# Side-chain swaps in a nanobody against an Aquibacillus thioredoxin family protein

A phenylalanine, set beside a proline in a loop, was the most distinctive residue of the site examined on a thioredoxin family protein from Aquibacillus. The binder was a nanobody of 125 residues.

Target sequence: MREINVTQFEQVANQSLVFIFVHTPFCGTCKLARKMLETLEEVNDNYHFLTLNGAIAPTLLQQLKIKSVPCLLIIANGQVEQKIYSFESVTNIYHHLQSFTR

Starting nanobody: QVQLVESGGGSVQAGGSLRLSCAASGSTLSTYAIGWFRQAPGKEREGVAALNGGVGSAYYADSVKGRFTVSLDNAKNTVYLQMNSLKPEDTALYYCAAVDLSSGKFNTAEDYDYWGQGTQVTVSA

This is the structural model for those sequences.
């Protein structure tokens, strides 16, 4: 997964659909969630996840009203459609994301 | 360039408290991310806490969350690690580290450019 900064976030957020995984330093639950998303990318070529370190972008996280990490942002056409905070399994994540892929 | 010197280590019984200091010279910490790392004998160095020196946001490893607090005194150009409810498992050599916030990274020890020499913390049962 590719890490982006705030400037790159602004560039990608206007795309038709983008998935951004938000994490912070030393977050153990973020480490587990990252592995699940990496697995999903490996088994399904239709999913590509970007990553954003919330510690370099605290103002952006506040503006997006991100309550906690880990958080998967689903952004469509410049709008945050969903924020996913629960990373139960690769299968559960995949089922949530299918409703956003055409 | 920033130079870092840790202090405040020592021996304490389990349940006790210590406050570590990381005094910086050469640059102000307000443009840096500051991290606390620790290494126990025979183990890999691990992240304990990090602070965005610009905005003051703090991040903690799960093993210390709720017990440790990191803070910055801009006037003294010094970062503190307040360690409460100490456990024998907290026994380690504690390092302060810094990296310029412009790097965009401060998640792992490899992201940090400047390191102190460390201060020993020993927690007895």
């Amino acid at each position: 997964m590719r890490e982006i900064n705030v400037t790159q976030f602004e560039q990608v957020a206007n795309q038709s659909l983008v998935f951004i995984f938000v994490h912070t330093p030393f977050c153990g639950t973020c480490k587990l969630a990252r592995k699940m998303l990496e697995t999903l990318e490996e088994v399904n070529d239709n999913y590509h996840f970007l990553t954003l370190n919330g510690a370099i972008a605290p103002t952006l996280l506040q503006q997006l009203k991100i309550k906690s990490v880990p958080c998967l942002l689903i952004i469509a056409n410049g709008q945050v459609e969903q924020k996913i905070y629960s990373f139960e399994s690769v299968t559960n994540i995949y089922h949530h994301l299918q409703s956003f892929t055409r | 360039q920033v130079q870092l010197v840790e202090s405040g280590g020592g021996s304490v019984q389990a349940g006790g408290s210590l406050r570590l200091s990381c005094a910086a010279s050469g640059s102000t910490l307000s443009t840096y991310a500051i991290g606390w790392f620790r290494q126990a004998p025979g183990k890999e160095r691990e992240g304990v806490a990090a602070l965005n020196g610009g905005v003051g946001s703090a991040y903690y490893a799960d093993s210390v969350k709720g017990r440790f607090t990191v803070s910055l005194d801009n006037a003294k150009n010094t970062v503190y690690l307040q360690m409460n409810s100490l456990k024998p498992e907290d026994t380690a050599l504690y390092y302060c580290a810094a990296v310029d916030l412009s790097s965009g990274k401060f998640n792992t020890a490899e992201d940090y450019d400047y390191w102190g020499q460390g201060t020993q913390v020993t927690v007895s049962a």

All structures and binding outcomes were computer predictions, and none was measured. Each candidate carried one or two swaps made on the working design, the best sequence up to that point. Residues were numbered sequentially along each chain, without an antibody numbering scheme. The starting nanobody could not be placed on the target with confidence.

## The binder's CDR2 and CDR3 position 107

Under p.Asn107His, in CDR3, the predicted interface became neither appreciably stronger nor weaker. The swap exchanged an amide for a larger ring that could also form hydrogen bonds. Neither version had a reliable pose, and the starting sequence remained the working design.

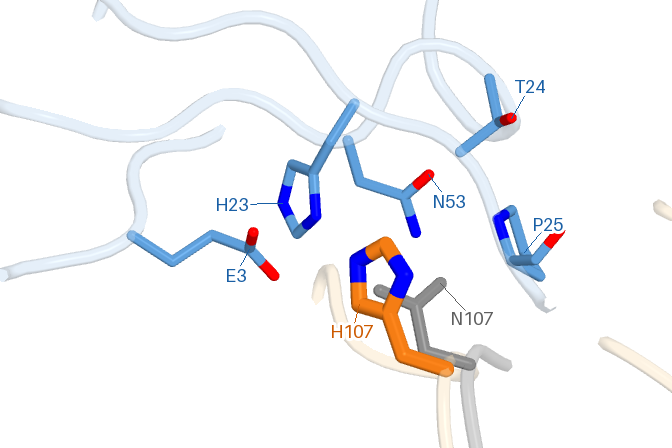
The p.Asn107His swap, with the old side chain in gray, the new one in orange, and target Glu3, His23, Thr24, Pro25 and Asn53 in blue. In every panel, a dashed line is a polar contact in that particular model; the discussion ignores those that don't recur across predictions.

The CDR2 candidate p.Tyr59Met had an unfavorable predicted effect on binding. A flexible thioether replaced a flat aromatic ring, but with both poses uncertain, no contact could account for the decline.

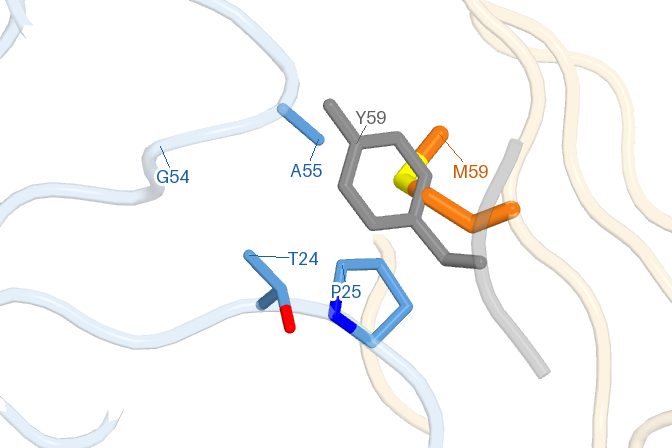
The p.Tyr59Met swap with target Thr24, Pro25, Gly54 and Ala55.

For p.Asn52Arg, also in CDR2, the model expected binding to fall. A short, neutral side chain became long and positively charged. The binder's placement remained unresolved, and so did the cause.

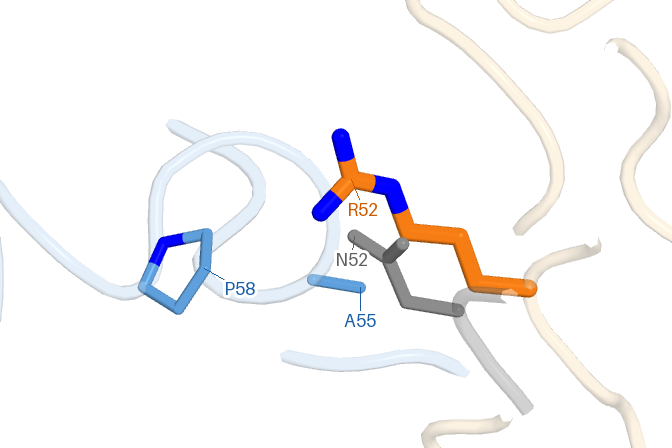
The p.Asn52Arg swap with target Ala55 and Pro58.

When p.Ala50Trp in CDR2 and p.Asn107Phe in CDR3 were applied together, predicted binding weakened. The two added aromatic side chains did not produce a trustworthy pose, and their effects could not be separated.

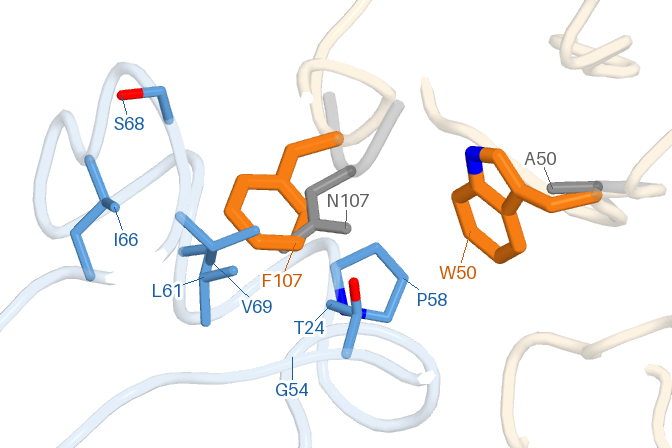
The p.Ala50Trp and p.Asn107Phe swaps, with the old binder laid onto the new pose, among target residues including Thr24, Gly54, Pro58 and Leu61.

Compared with the working design, p.Ala50Ile in CDR2 produced far tighter predicted binding. The binder now took up a defined pose, with Ile50 resting against target Pro25 and Phe26. A branched hydrocarbon probably filled space beside these nonpolar rings that alanine could not reach. The swap was carried forward.

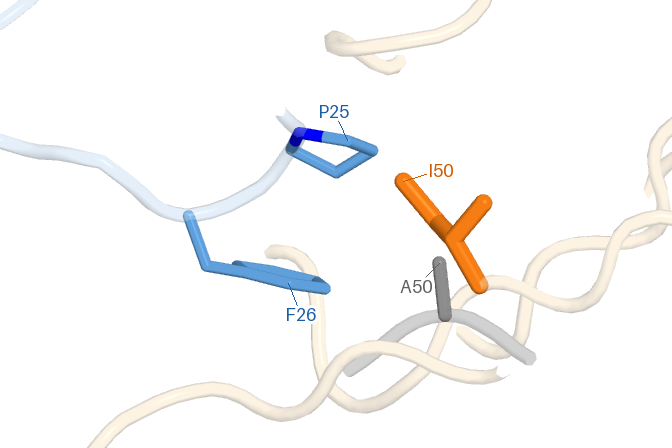
The p.Ala50Ile swap with target Pro25 and Phe26.

## Around the target's N-terminal loop and residues 53 to 58

Relative to the working design, the CDR3 pair p.Ser102Arg and p.Glu110His weakened the modelled association. Binder Ser102 had grazed target Asn5, whereas Arg102 found no lasting partner, and position 110 had none before or after. Hydrogen bonds were lost from the binder's Gly104 backbone to target Asn53 and from binder Asn107 to the target's Thr24 backbone, suggesting an indirect disturbance of CDR3.

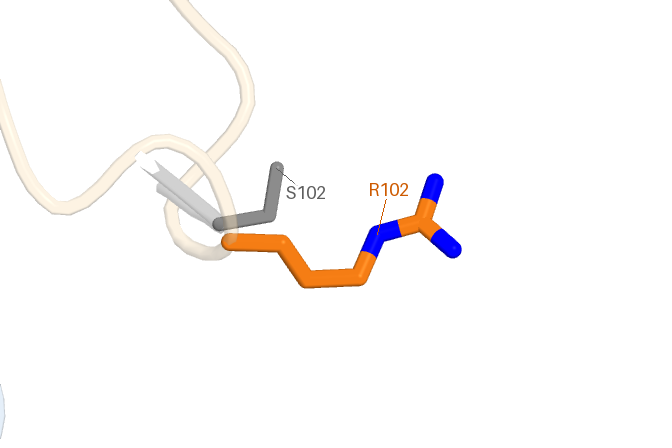
The p.Ser102Arg swap, with no target residue near enough to be drawn.

Under p.Val55Phe, in CDR2, the predicted interface became far weaker. Valine had lain against target Pro58, in a helix, and with phenylalanine the binder could no longer be placed reliably. The ring may have been too large for a contact that suited a compact side chain.

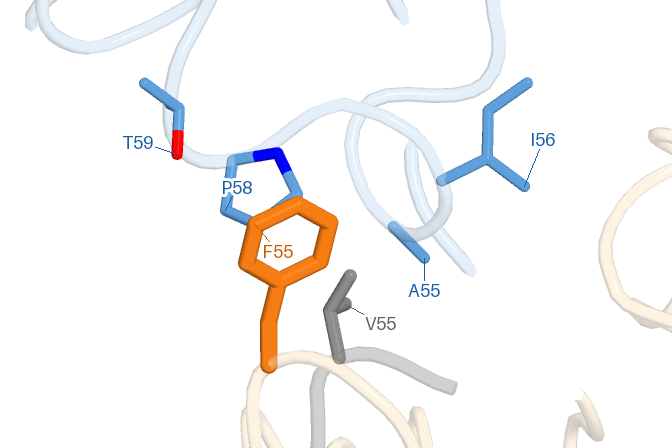
The p.Val55Phe swap with target Ala55, Ile56, Pro58 and Thr59.

The CDR3 candidate combining p.Ser103Val and p.Gly104Ala was strongly unfavorable for predicted binding. Binder position 103 traded a glancing contact with target Glu3 for one with Ile56. Ala104 lay against target Glu3 but lacked glycine's backbone hydrogen bond to target Asn53. Binder Ser57 and Asn107 also lost their hydrogen bonds to the target backbone, and Phe106 left target Pro25. The added bulk may have reshaped the loop, though neither swap was tested alone.

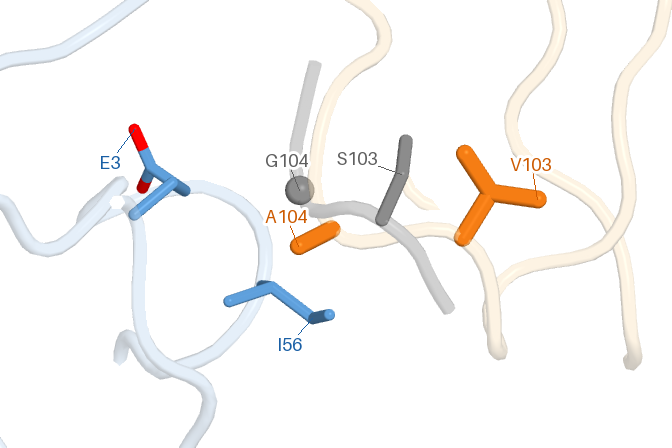
The p.Ser103Val and p.Gly104Ala swaps with target Glu3 and Ile56.

For p.Asn52Asp together with p.Ser57Gly, both in CDR2, the model expected binding to fall steeply. Both original residues had formed hydrogen bonds to the backbone of target Ala55, and without them the pose became uncertain. Aspartate lacks asparagine's donor group and glycine lacks serine's hydroxyl, so either swap could have contributed.

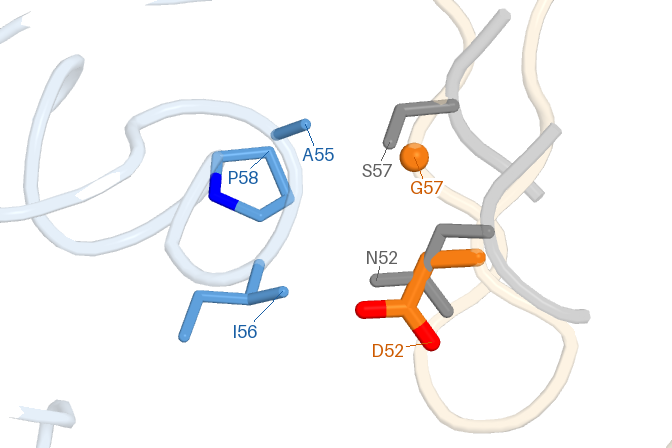
The p.Asn52Asp and p.Ser57Gly swaps with target Ala55, Ile56 and Pro58.

## Around the target's Pro25 and Phe26

When p.Tyr59Glu was applied in CDR2, predicted binding weakened sharply. The binder's tyrosine had spanned target Thr24, Pro25, Phe26 and Ala55, whereas the glutamate version had no dependable pose. A charged carboxylate probably suited this largely nonpolar patch poorly. Since methionine had also fared worse here, the broad ring itself seemed to matter.

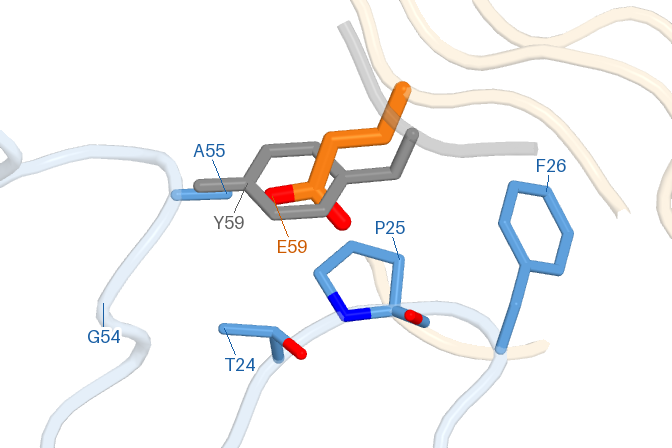
The p.Tyr59Glu swap with target Thr24, Pro25, Phe26, Gly54 and Ala55.

Compared with the working design, p.Asn107Ser in CDR3 gave much looser modelled binding. Asparagine had rested on target Pro25 and formed hydrogen bonds to His23, Asn53 and the Thr24 backbone. Serine kept only the Pro25 and Asn53 contacts, perhaps being too short for the rest. Binder Gly104 also lost its backbone bond to target Asn53, and binder Phe106 its contact with Pro25.

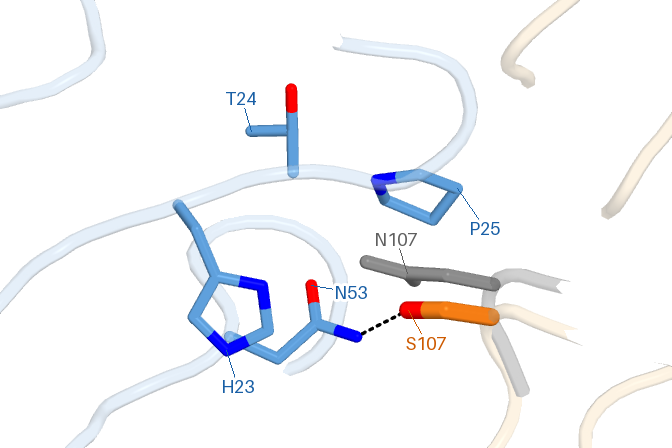
The p.Asn107Ser swap with target His23, Thr24, Pro25 and Asn53.

Relative to the working design, the CDR3 pair p.Phe106Ile and p.Asn107Asp strengthened the predicted association. Ile106 stayed against target Asn53 and Ala55 and exchanged Pro25 for Ile56. Asp107, like the serine before it, retained only the Pro25 contact and the Asn53 hydrogen bond. Elsewhere, binder Leu101 met target Ile56 and the binder's Ser102 backbone bonded to target Asn5, while binder Ser57 and Gly104 lost their hydrogen bonds. New hydrophobic packing around Ile56 may have outweighed the polar losses, but neither swap could be credited separately. Both were carried forward.

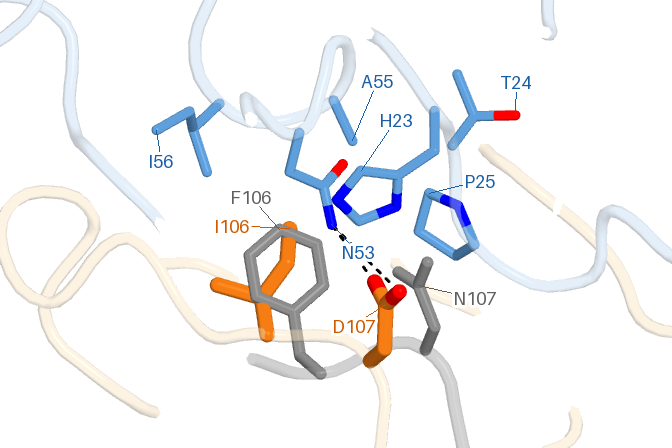
The p.Phe106Ile and p.Asn107Asp swaps with target His23, Thr24, Pro25, Asn53, Ala55 and Ile56.

Under p.Ile50Leu, in CDR2, the computed interface became weaker. Both isomers touched target Pro25 and Phe26, so the contacts did not explain the difference. Isoleucine branches closer to the backbone and may have fitted the two rings more closely.

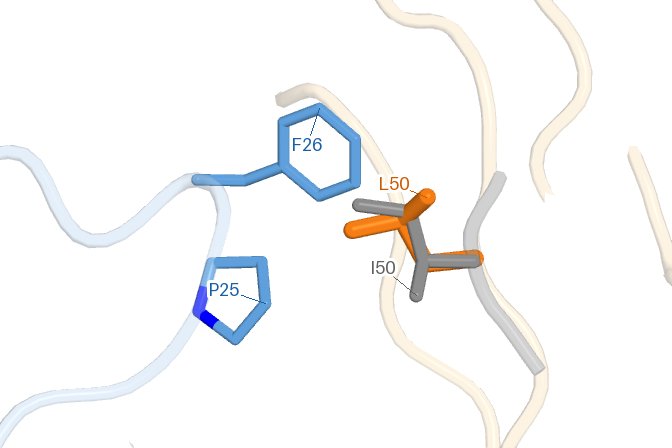
The p.Ile50Leu swap with target Pro25 and Phe26.

## From the target's Glu3 to Pro58

The candidate pairing p.Asn52Trp in CDR2 with p.Ile106Tyr in CDR3 had a strongly unfavorable predicted effect. Trp52 covered target Pro25, Ala55 and Ile56 but gave up the hydrogen bond to the Ala55 backbone. Tyr106 left Ala55 and Ile56, lay against target Glu3, His23, Pro25 and Asn53, and formed hydrogen bonds to Glu3 and Asn53.

The pose shifted, bringing binder Phe37 onto target Phe26 and letting binder Asp107 bond to His23 and the Phe26 backbone. Binder Val55, Ala61 and Leu101 parted from target Pro58, Phe26 and Ile56, respectively. One or both large rings probably displaced the binder, and the new contacts did not compensate.

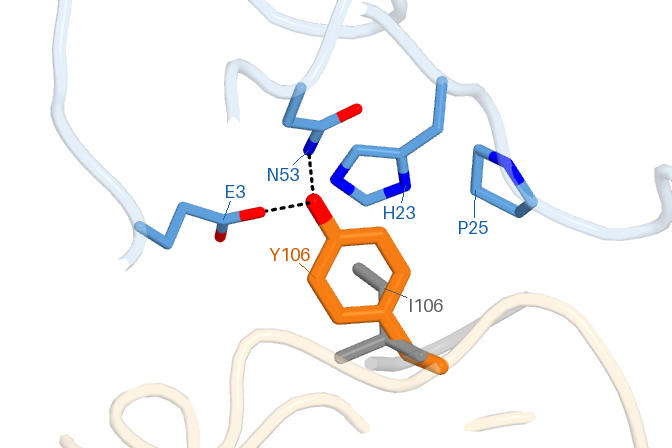
The p.Ile106Tyr swap, with the old binder laid onto the new pose, beside target Glu3, His23, Pro25 and Asn53.

For p.Gly104Pro, in CDR3, the model expected binding to rise. Glycine had only brushed target Glu3, Ile4, Asn5, Asn53 and Ile56, whereas proline settled against the loop residues Glu3, Ile4 and Asn5. Its ring probably added contact surface and stiffened CDR3. Unlike the earlier alanine, it came without a neighboring swap, and in a design that had already lost glycine's bond to Asn53. Pro104 joined the working design.

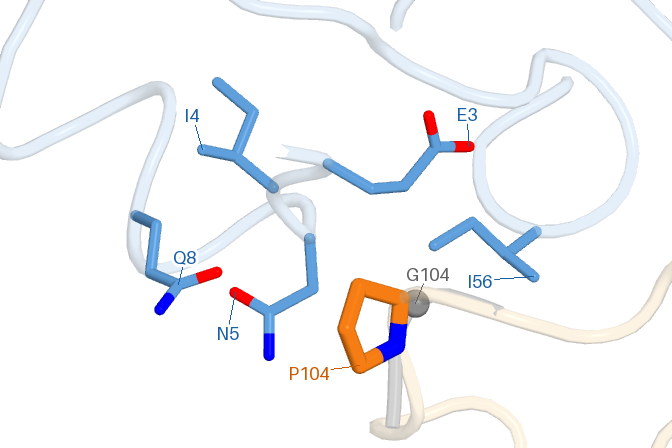
The p.Gly104Pro swap with target Glu3, Ile4, Asn5, Gln8 and Ile56.

When p.Ile106Glu was applied in CDR3, predicted binding weakened greatly. Isoleucine had lain against target Ala55 and Ile56. Glutamate instead formed a salt bridge with target Arg34 while pressing against the like charge of target Glu3. Binder Lys105 gained a backbone hydrogen bond to target Asn53 but left Glu3. Repulsion and lost hydrophobic contact probably cost more than the salt bridge returned.

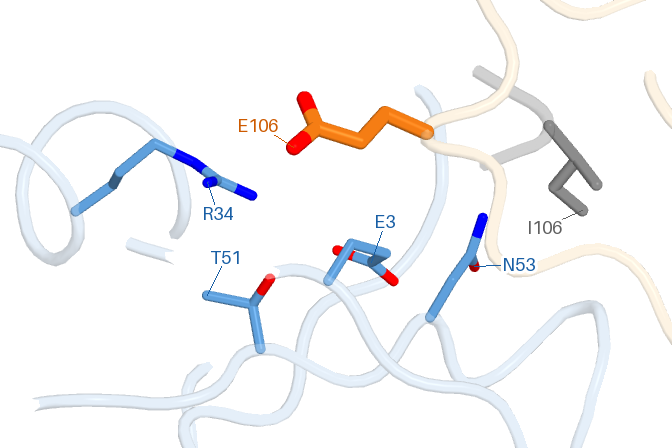
The p.Ile106Glu swap, with the old binder laid onto the new pose, beside target Glu3, Arg34, Thr51 and Asn53.

Compared with the working design, p.Ser57Gly in CDR2 produced roughly equivalent predicted binding and was not retained. Serine by then only skimmed target Pro58, and glycine made no persistent contact. This did not prove the swap harmless in its earlier pairing with p.Asn52Asp, when Ser57 still had a hydrogen bond to lose.

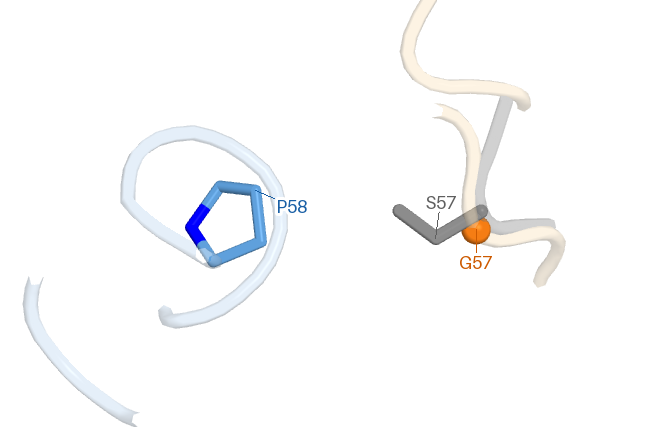
The p.Ser57Gly swap with target Pro58.

## The whole interface

The best design carried p.Ala50Ile, p.Gly104Pro, p.Phe106Ile and p.Asn107Asp. It had a confidently modelled interface and was predicted to bind far better than the starting nanobody.

Final nanobody: QVQLVESGGGSVQAGGSLRLSCAASGSTLSTYAIGWFRQAPGKEREGVAILNGGVGSAYYADSVKGRFTVSLDNAKNTVYLQMNSLKPEDTALYYCAAVDLSSPKIDTAEDYDYWGQGTQVTVSA

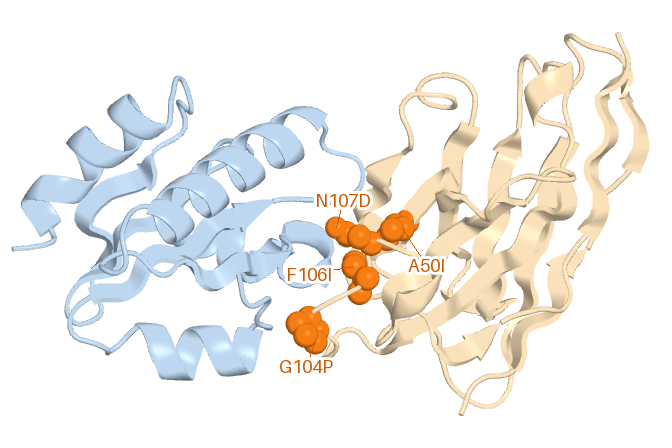
The final complex, with the target in pale blue, the binder in pale orange, and side chains that differ from the start as orange spheres.

The predictions favored a binder that covered target Pro25 and Phe26 with a β-branched isoleucine at 50 and a broad tyrosine ring at 59, with framework Ala61 also against Phe26. Beside the target's helix, they favored a neutral amide at 52, bonded to the Ala55 backbone, and a compact valine at 55 against Pro58.

In CDR3, the favored arrangement placed aliphatic Leu101 and Ile106 on target Ile56, with Pro104, Lys105 and the Ser102 backbone along the target's N-terminal loop. A short polar residue at 107 bonded to target Asn53, although aspartate was supported only together with Ile106. The predictions argued against glutamate at 59 or 106, phenylalanine at 55, leucine in place of Ile50 and serine in place of Asn107. Every candidate with a charged or bulky replacement for Asn52 also fared worse. Overall, they favored closely fitting nonpolar side chains over larger rings or an added salt bridge.